# A minibinder for a hemerythrin-like protein

The target is a hemerythrin-like domain-containing protein from Azospirillum.

Target sequence: MHADSRTGQLLHEDHHRAIDLLNALDRFLVLTGEDRPPACDEPDARKLLADLSPELGRELERHFALEEALFPRIAAAGAYELTADLDADHQTLLPLARRLARLCDLALREGFDEETWPVFRYFGRELVDGLVLHIQKEEGSLLAAVDEVLTPEQDAQLADAQASA

Starting binder: MDEIKEFLKNFKKSFSSFFKKHKSKELAEIFFEFFKDKFGKKFPKYASEAVELLEKFYDSLDFN

Here is the predicted structure of the unmutated complex.
């Protein structure tokens, strides 16, 4: 996806980074059996958990905040159903992502066991499915709308604010 | 219903075992959210009543 605005390009970069990690999480869940917790001293697993925690915590919150700042402008331009759908996704996905980020942090400190592994798998699977679909909706519809509703001055203002966040 | 009571009994046992093992209020809250989601899916007709009972149980716990 190629966006014309700086704001749209920042959103697209966030989406690409998130999709890469969600694909890695999906592979981790698929390759790791339900019945046996993975060893968290394995370097690839540790790297995934360490990358996921900030992505699903602070970075996702920052990403959603920028989009939510744009939603009123996009809704006023006529796309009320799109922004309502995306906002509902944010309300569902952010708490889910925060739980998974905390499970990543705990696993890095203590590992997975027979009780924490099913919880991680459950929320992980829900997050992968939900957030990938959400990002696809934004790539398919939101980024074009962002380019259309921002003046060059508004675009620079939002992009500069996001860079200093 | 007897089905709901049996689920709650099993939850209380599992939760006590989980908390004894991990001793983390933060993880207990995540585990509680996991069980609420599972319970709502297992008993969709009674989901709001069942969640209320689970929350009353959770609120009665002392994590000191």
């Amino acid at each position: 996806m190629h966006a014309d605005s700086r704001t749209g390009q920042l959103l697209h970069e966030d989406h690409h980074r998130a999709i890469d990690l969600l694909n890695a999480l999906d592979r981790f869940l698929v390759l790791t059996g339900e019945d046996r917790p993975p060893a968290c001293d394995e370097p690839d697993a540790r790297k995934l958990l360490a990358d996921l925690s900030p992505e699903l915590g602070r970075e996702l919150e920052r990403h959603f905040a920028l989009e939510e700042a744009l939603f009123p402008r996009i809704a006023a331009a006529g796309a009320y159903e799109l922004t309502a759908d995306l906002d509902a996704d944010h309300q569902t996905l952010l708490p889910l992502a925060r739980r998974l980020a905390r499970l990543c942090d705990l696993a890095l400190r203590e590992g997975f066991d027979e009780e924490t592994w099913p919880v991680f798998r459950y929320f992980g699977r829900e997050l992968v499915d939900g957030l990938v679909l959400h990002i696809q909706k934004e790539e398919g519809s939101l980024l074009a709308a962002v380019d259309e509703v921002l003046t060059p001055e508004q675009d620079a203002q939002l992009a500069d604010a996001q860079a200093s966040a | 219903m007897d089905e709901i009571k049996e689920f709650l009994k099993n939850f209380k046992k599992s939760f006590s075992s989980f908390f004894k093992k991990h001793k983390s209020k933060e993880l207990a809250e995540i585990f509680f959210e996991f069980f609420k989601d599972k319970f709502g899916k297992k008993f969709p007709k009674y989901a709001s009543e069942a969640v209320e009972l689970l929350e009353k149980f959770y609120d009665s716990l002392d994590f000191n």

Every structure and binding effect described here is a computational prediction, not a measurement.

## Contacts along the first two helices

Step 1 puts valine in place of the binder's Phe18 in helix 1, and tyrosine, alanine and methionine in place of Phe31, Glu33 and Phe34 in helix 2. The result scores level with the starting design, which remains the template, meaning the best design so far. Val18 loses touch with the target's Thr116 and Ala33 gives up a salt bridge to Arg99, while binder Lys21 gains one to Glu115. Tyr31 still meets target Val119, and Met34 still covers Val119, Tyr122 and Phe123, so preserved hydrophobic contact may explain the tie.

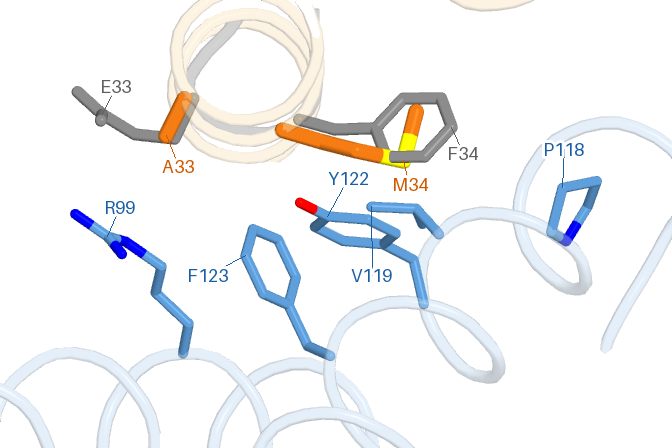
Met34 and Ala33 near target Arg99, Val119, Tyr122 and Phe123, with old side chains gray, new ones orange and target residues blue. Each close-up shows one of several predicted models, with close polar atoms joined by dashes; the text counts only contacts that most of the models share.

Step 2 places glycine at Ser17 and leucine at Lys21, both in helix 1, and is expected to hurt. Ser17 only grazes the target's Glu115, but Lys21 forms a salt bridge with Asp113 in a target loop, which uncharged leucine cannot do. Glycine also tends to loosen helices, so either replacement could be responsible.

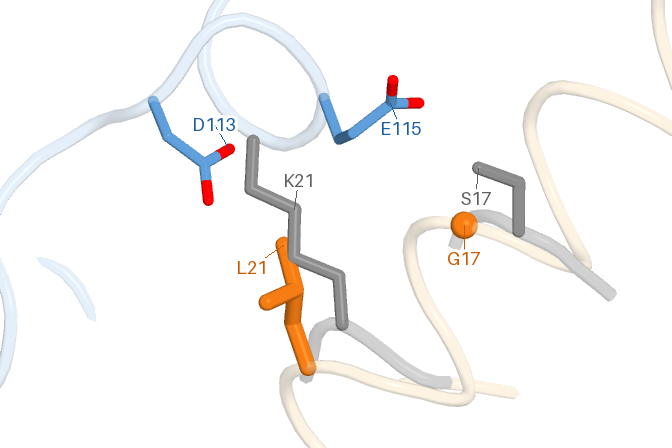
Leu21 and Gly17 with target Asp113 and Glu115.

Step 3 combines histidine in place of Ser17, tyrosine in place of both Phe18 and Phe34, and asparagine in place of Glu26 in helix 2. It scores far below the template. The variant cannot be placed reliably on the target, so its contacts are unknown. Losing the charge that pairs Glu26 with target Arg102 is one possible cause among several.

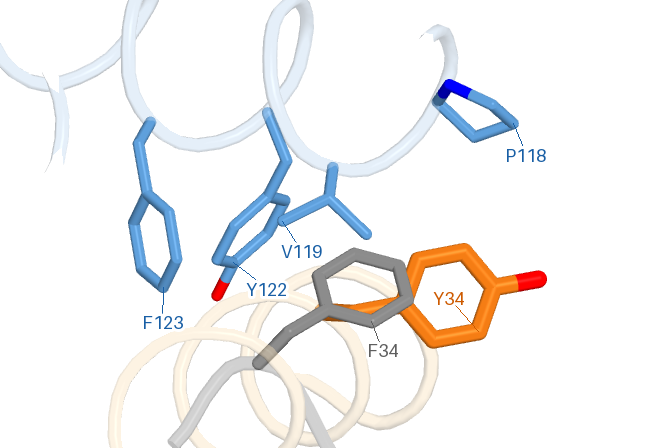
Tyrosine in place of Phe34, laid onto the earlier design's pose, near target Pro118, Val119, Tyr122 and Phe123.

In step 4, leucine in place of Lys25 makes little predicted difference. Neither side chain at this helix 2 position keeps hold of the target, so the added hydrophobic surface has no apparent partner.

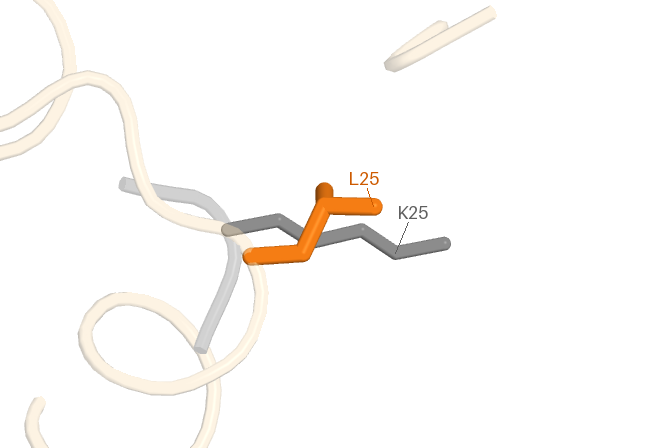
Leucine in place of Lys25, with no target residue close enough to draw.

Step 5, with alanine in place of Ser17 and arginine in place of Glu33, scores about the same as the template. Ala17 loses a marginal contact. Arg33 trades the salt bridge with target Arg99 for a pairing of like charges, yet lies against both Arg99 and Phe123, and binder His22 gains a hydrogen bond to Glu110. Either the gains offset the loss or this bridge matters little.

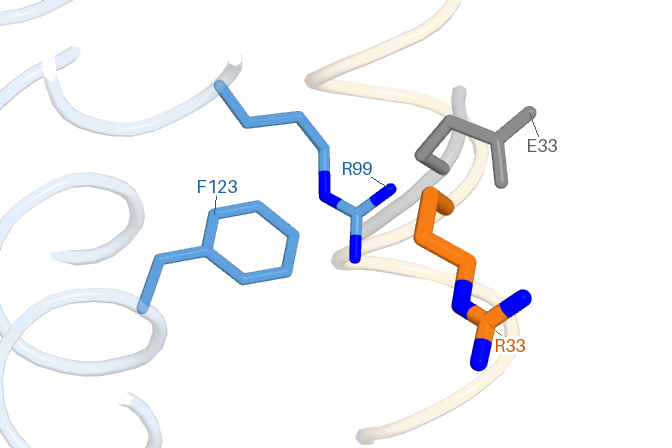
Arginine in place of Glu33 beside target Arg99 and Phe123.

Step 6 brings threonine in place of Phe18 and, along helix 2, alanine, valine and arginine in place of Glu26, Leu27 and Lys41. Together they are predicted to diminish binding. Ala26 loses the bridge to target Arg102, and the shorter Val27 hardly reaches Leu106. Arg41 keeps lysine's bonds to target Tyr122 and Glu126, while Thr18 exchanges ring packing for a hydrogen bond to Glu115. Binder His22 and Phe31 gain contacts too, so the losses at 26 and 27 are plausible, though unproven, causes.

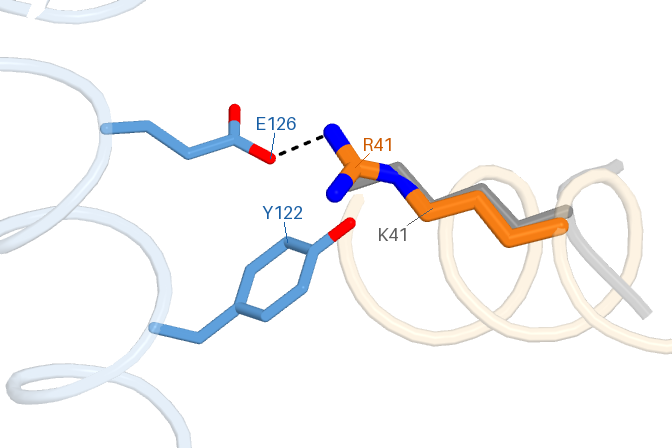
Arginine in place of Lys41 with target Tyr122 and Glu126.

Tyrosine in place of Phe18 and isoleucine in place of Glu33 make up step 7, which is expected neither to help nor to hurt. Tyr18 only skims the target, and binder His22 loses its hydrogen bond to Asp113. Ile33 cannot form the Arg99 bridge but adds contact with target Phe123, and binder Phe31 reaches Thr116. These changes may roughly cancel, and the starting design is still the template.

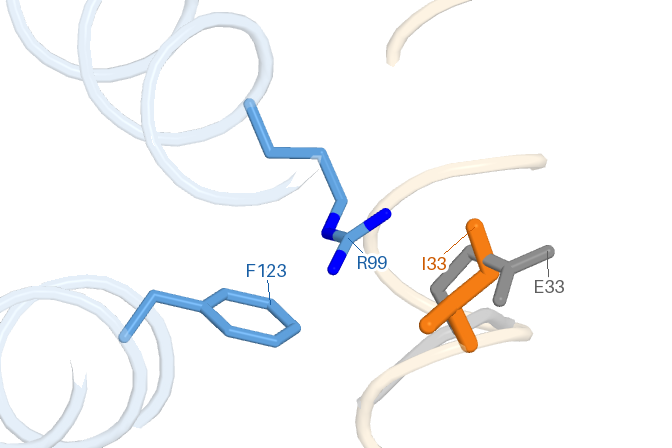
Isoleucine in place of Glu33 beside target Arg99 and Phe123.

## The hydrophobic patch and its charged borders

Step 8 puts methionine in place of Phe18 and tyrosine in place of Phe34. The pair is predicted to boost binding and becomes the new template. Tyr34 keeps the ring's contacts with target Val119, Tyr122 and Phe123 and extends to Pro118. Met18 stays against Glu115 but leaves Thr116, and binder Ser17 gains a hydrogen bond to Glu115. Wider coverage of the hydrophobic patch may contribute, although neither replacement is tested alone. Tyr34 also appears in step 3, so its surroundings seem to matter.

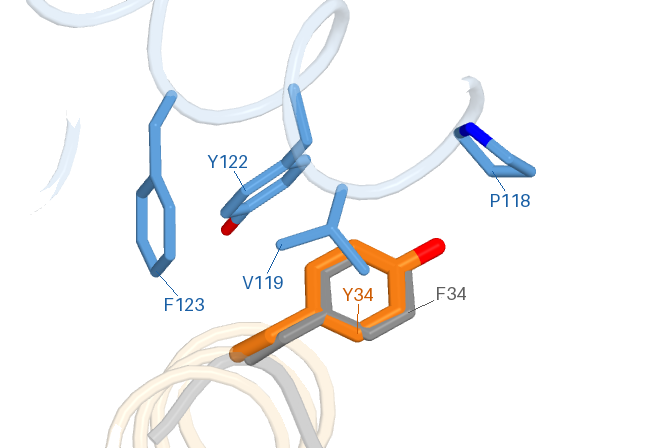
Tyrosine in place of Phe34 among target Pro118, Val119, Tyr122 and Phe123.

Step 9 pairs leucine in place of Lys21 with aspartate in place of Glu26, and scores below the new template. Although shorter, Asp26 retains both the packing and the salt bridge with target Arg102. Leu21 again forfeits the bridge to Asp113, making it the likelier cause.

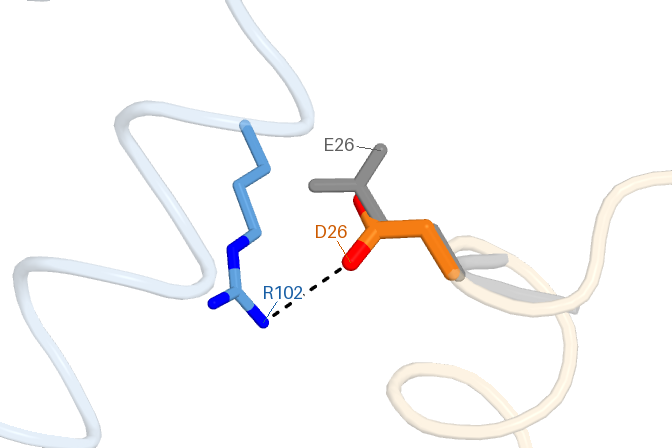
Aspartate in place of Glu26 beside target Arg102.

Step 10, lysine in place of Tyr34, is expected to hurt greatly. Lysine's chain still lies along target Val119, Tyr122 and Phe123, but Pro118 is no longer contacted. That loss alone seems insufficient, since phenylalanine and methionine also miss Pro118. More probably, a charged group suits this hydrophobic patch poorly, because burying it means giving up water.

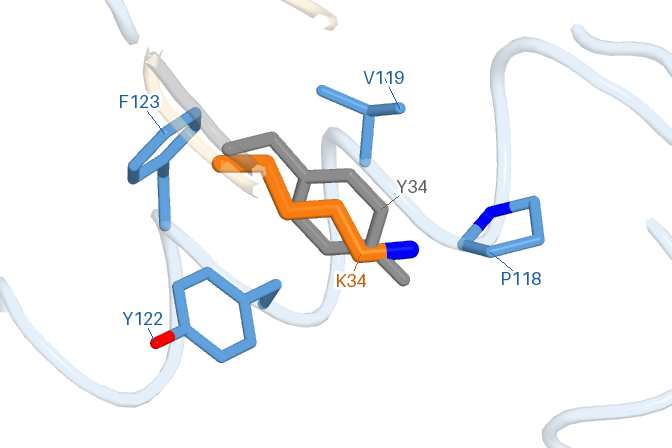
Lysine in place of Tyr34 among target Pro118, Val119, Tyr122 and Phe123.

Step 11 tests leucine in place of Lys21 alone, and predicted binding falls. The salt bridge to target Asp113 shrinks to a glancing touch. This replacement is thus enough to cause a decline and could account for steps 2 and 9, suggesting that the acidic loop prefers a positive partner.

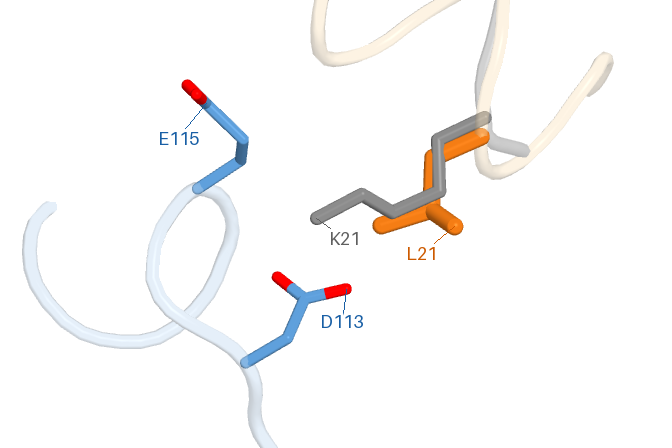
Leucine in place of Lys21 near target Asp113 and Glu115.

With glutamine in place of Ile30, step 12 scores far below the template. In helix 2, Ile30 nestles against target Leu103, Phe123 and Arg99, whereas the variant has no dependable modelled position on the target. A polar amide probably cannot substitute for a branched hydrocarbon in this largely nonpolar spot.

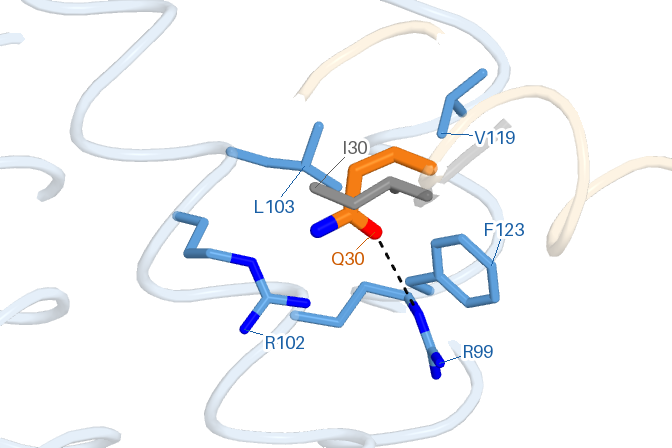
Glutamine in place of Ile30 near target Arg99, Arg102, Leu103, Val119 and Phe123.

Step 13 reverses charges in helix 2, with arginine in place of Glu26 and glutamate in place of Lys38. It is predicted to diminish binding sharply. In the template, Glu26 pairs with target Arg102 and Lys38 rests against Tyr122. Arg26 might repel Arg102, but the variant's placement is too uncertain to show this, and Glu38 may share the blame.

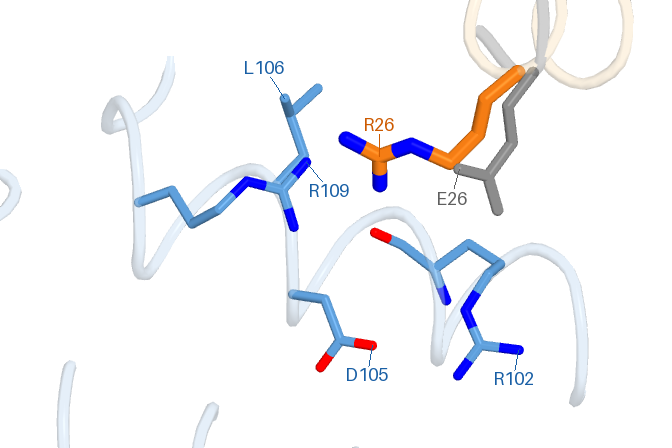
Arginine in place of Glu26, laid onto the earlier design's pose, near target Arg102, Asp105, Leu106 and Arg109.

## The rim and the body of the binder

Step 14 introduces tryptophan in place of Phe19 in helix 1. It is expected to help and is carried into the template. Neither ring makes lasting contact with the target, so the contacts do not explain the gain. An effect on the binder's own packing is conceivable.

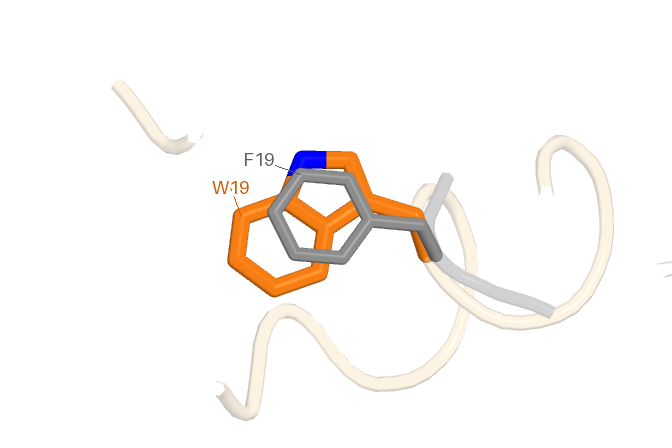
Tryptophan in place of Phe19, with no target residue close enough to draw.

Step 15 has tyrosine in place of Phe11 in helix 1, glutamate in place of Asp37 in helix 2, and glycine and methionine in place of Ala50 and Leu54 in helix 3. It scores above the template, and all four are kept. Only position 37 engages the target. Like aspartate, glutamate there lies against Tyr122, hydrogen-bonds to it and sits near the like-charged Glu126. With the contacts unchanged, the source of the gain is unclear.

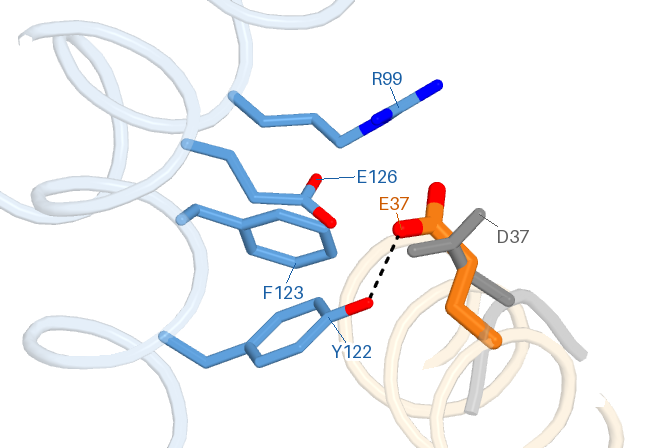
Glutamate in place of Asp37 near target Arg99, Tyr122, Phe123 and Glu126.

In step 16, serine in place of Met1 and leucine in place of Glu33 leave predicted binding about the same, and neither is kept. Position 1 lies in a loop and does not engage the target. Leu33 retains contact with target Arg99 and adds Phe123, as arginine and isoleucine do, again without an evident benefit.

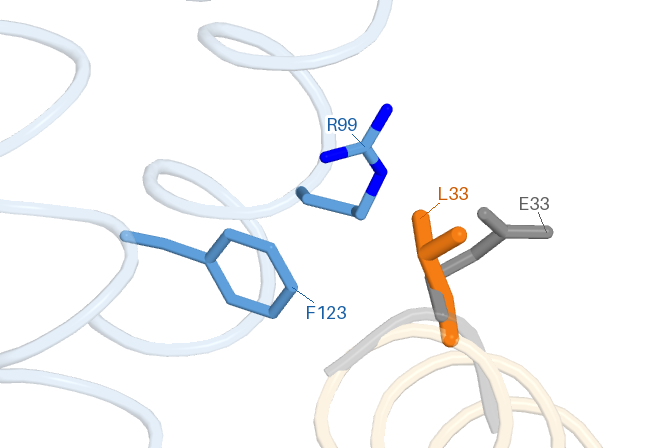
Leucine in place of Glu33 beside target Arg99 and Phe123.

## What the target asks of a binder

The best design is the template from step 15, carrying Tyr11, Met18, Trp19, Tyr34, Glu37, Gly50 and Met54. It scores far above the start, and its interface is predicted with confidence.

Final binder: MDEIKEFLKNYKKSFSSMWKKHKSKELAEIFFEYFKEKFGKKFPKYASEGVELMEKFYDSLDFN

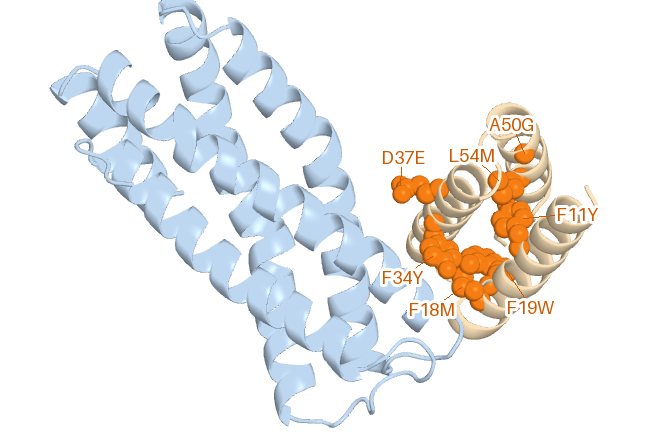
The final complex, with the target pale blue, the binder pale orange and side chains that differ from the start as orange spheres.

The predictions favor an uncharged, largely hydrophobic face on binder helix 2. Ile30 meets target Leu103 and Phe123, and Tyr34 covers Pro118, Val119, Tyr122 and Phe123. Beside them, Leu27 reaches Leu106 and Phe31 reaches Val119, though neither is varied alone.

Around this core, they favor complementary charges: lysine at binder position 21 for target Asp113 and, less certainly, an acid at 26 for Arg102. The modelled rim also pairs binder Lys41 with Glu126 and has hydrogen bonds from Ser14 to Glu115, His22 to Glu110 and Asp113, and Glu37 to Tyr122. Binder positions 25 and 33 appear tolerant, and tryptophan is preferred at 19 despite lying off the interface.

The clearest things to avoid are glutamine at 30, lysine at 34 and leucine at 21. Every variant lacking an acid at 26 also scores lower, although each carries other replacements.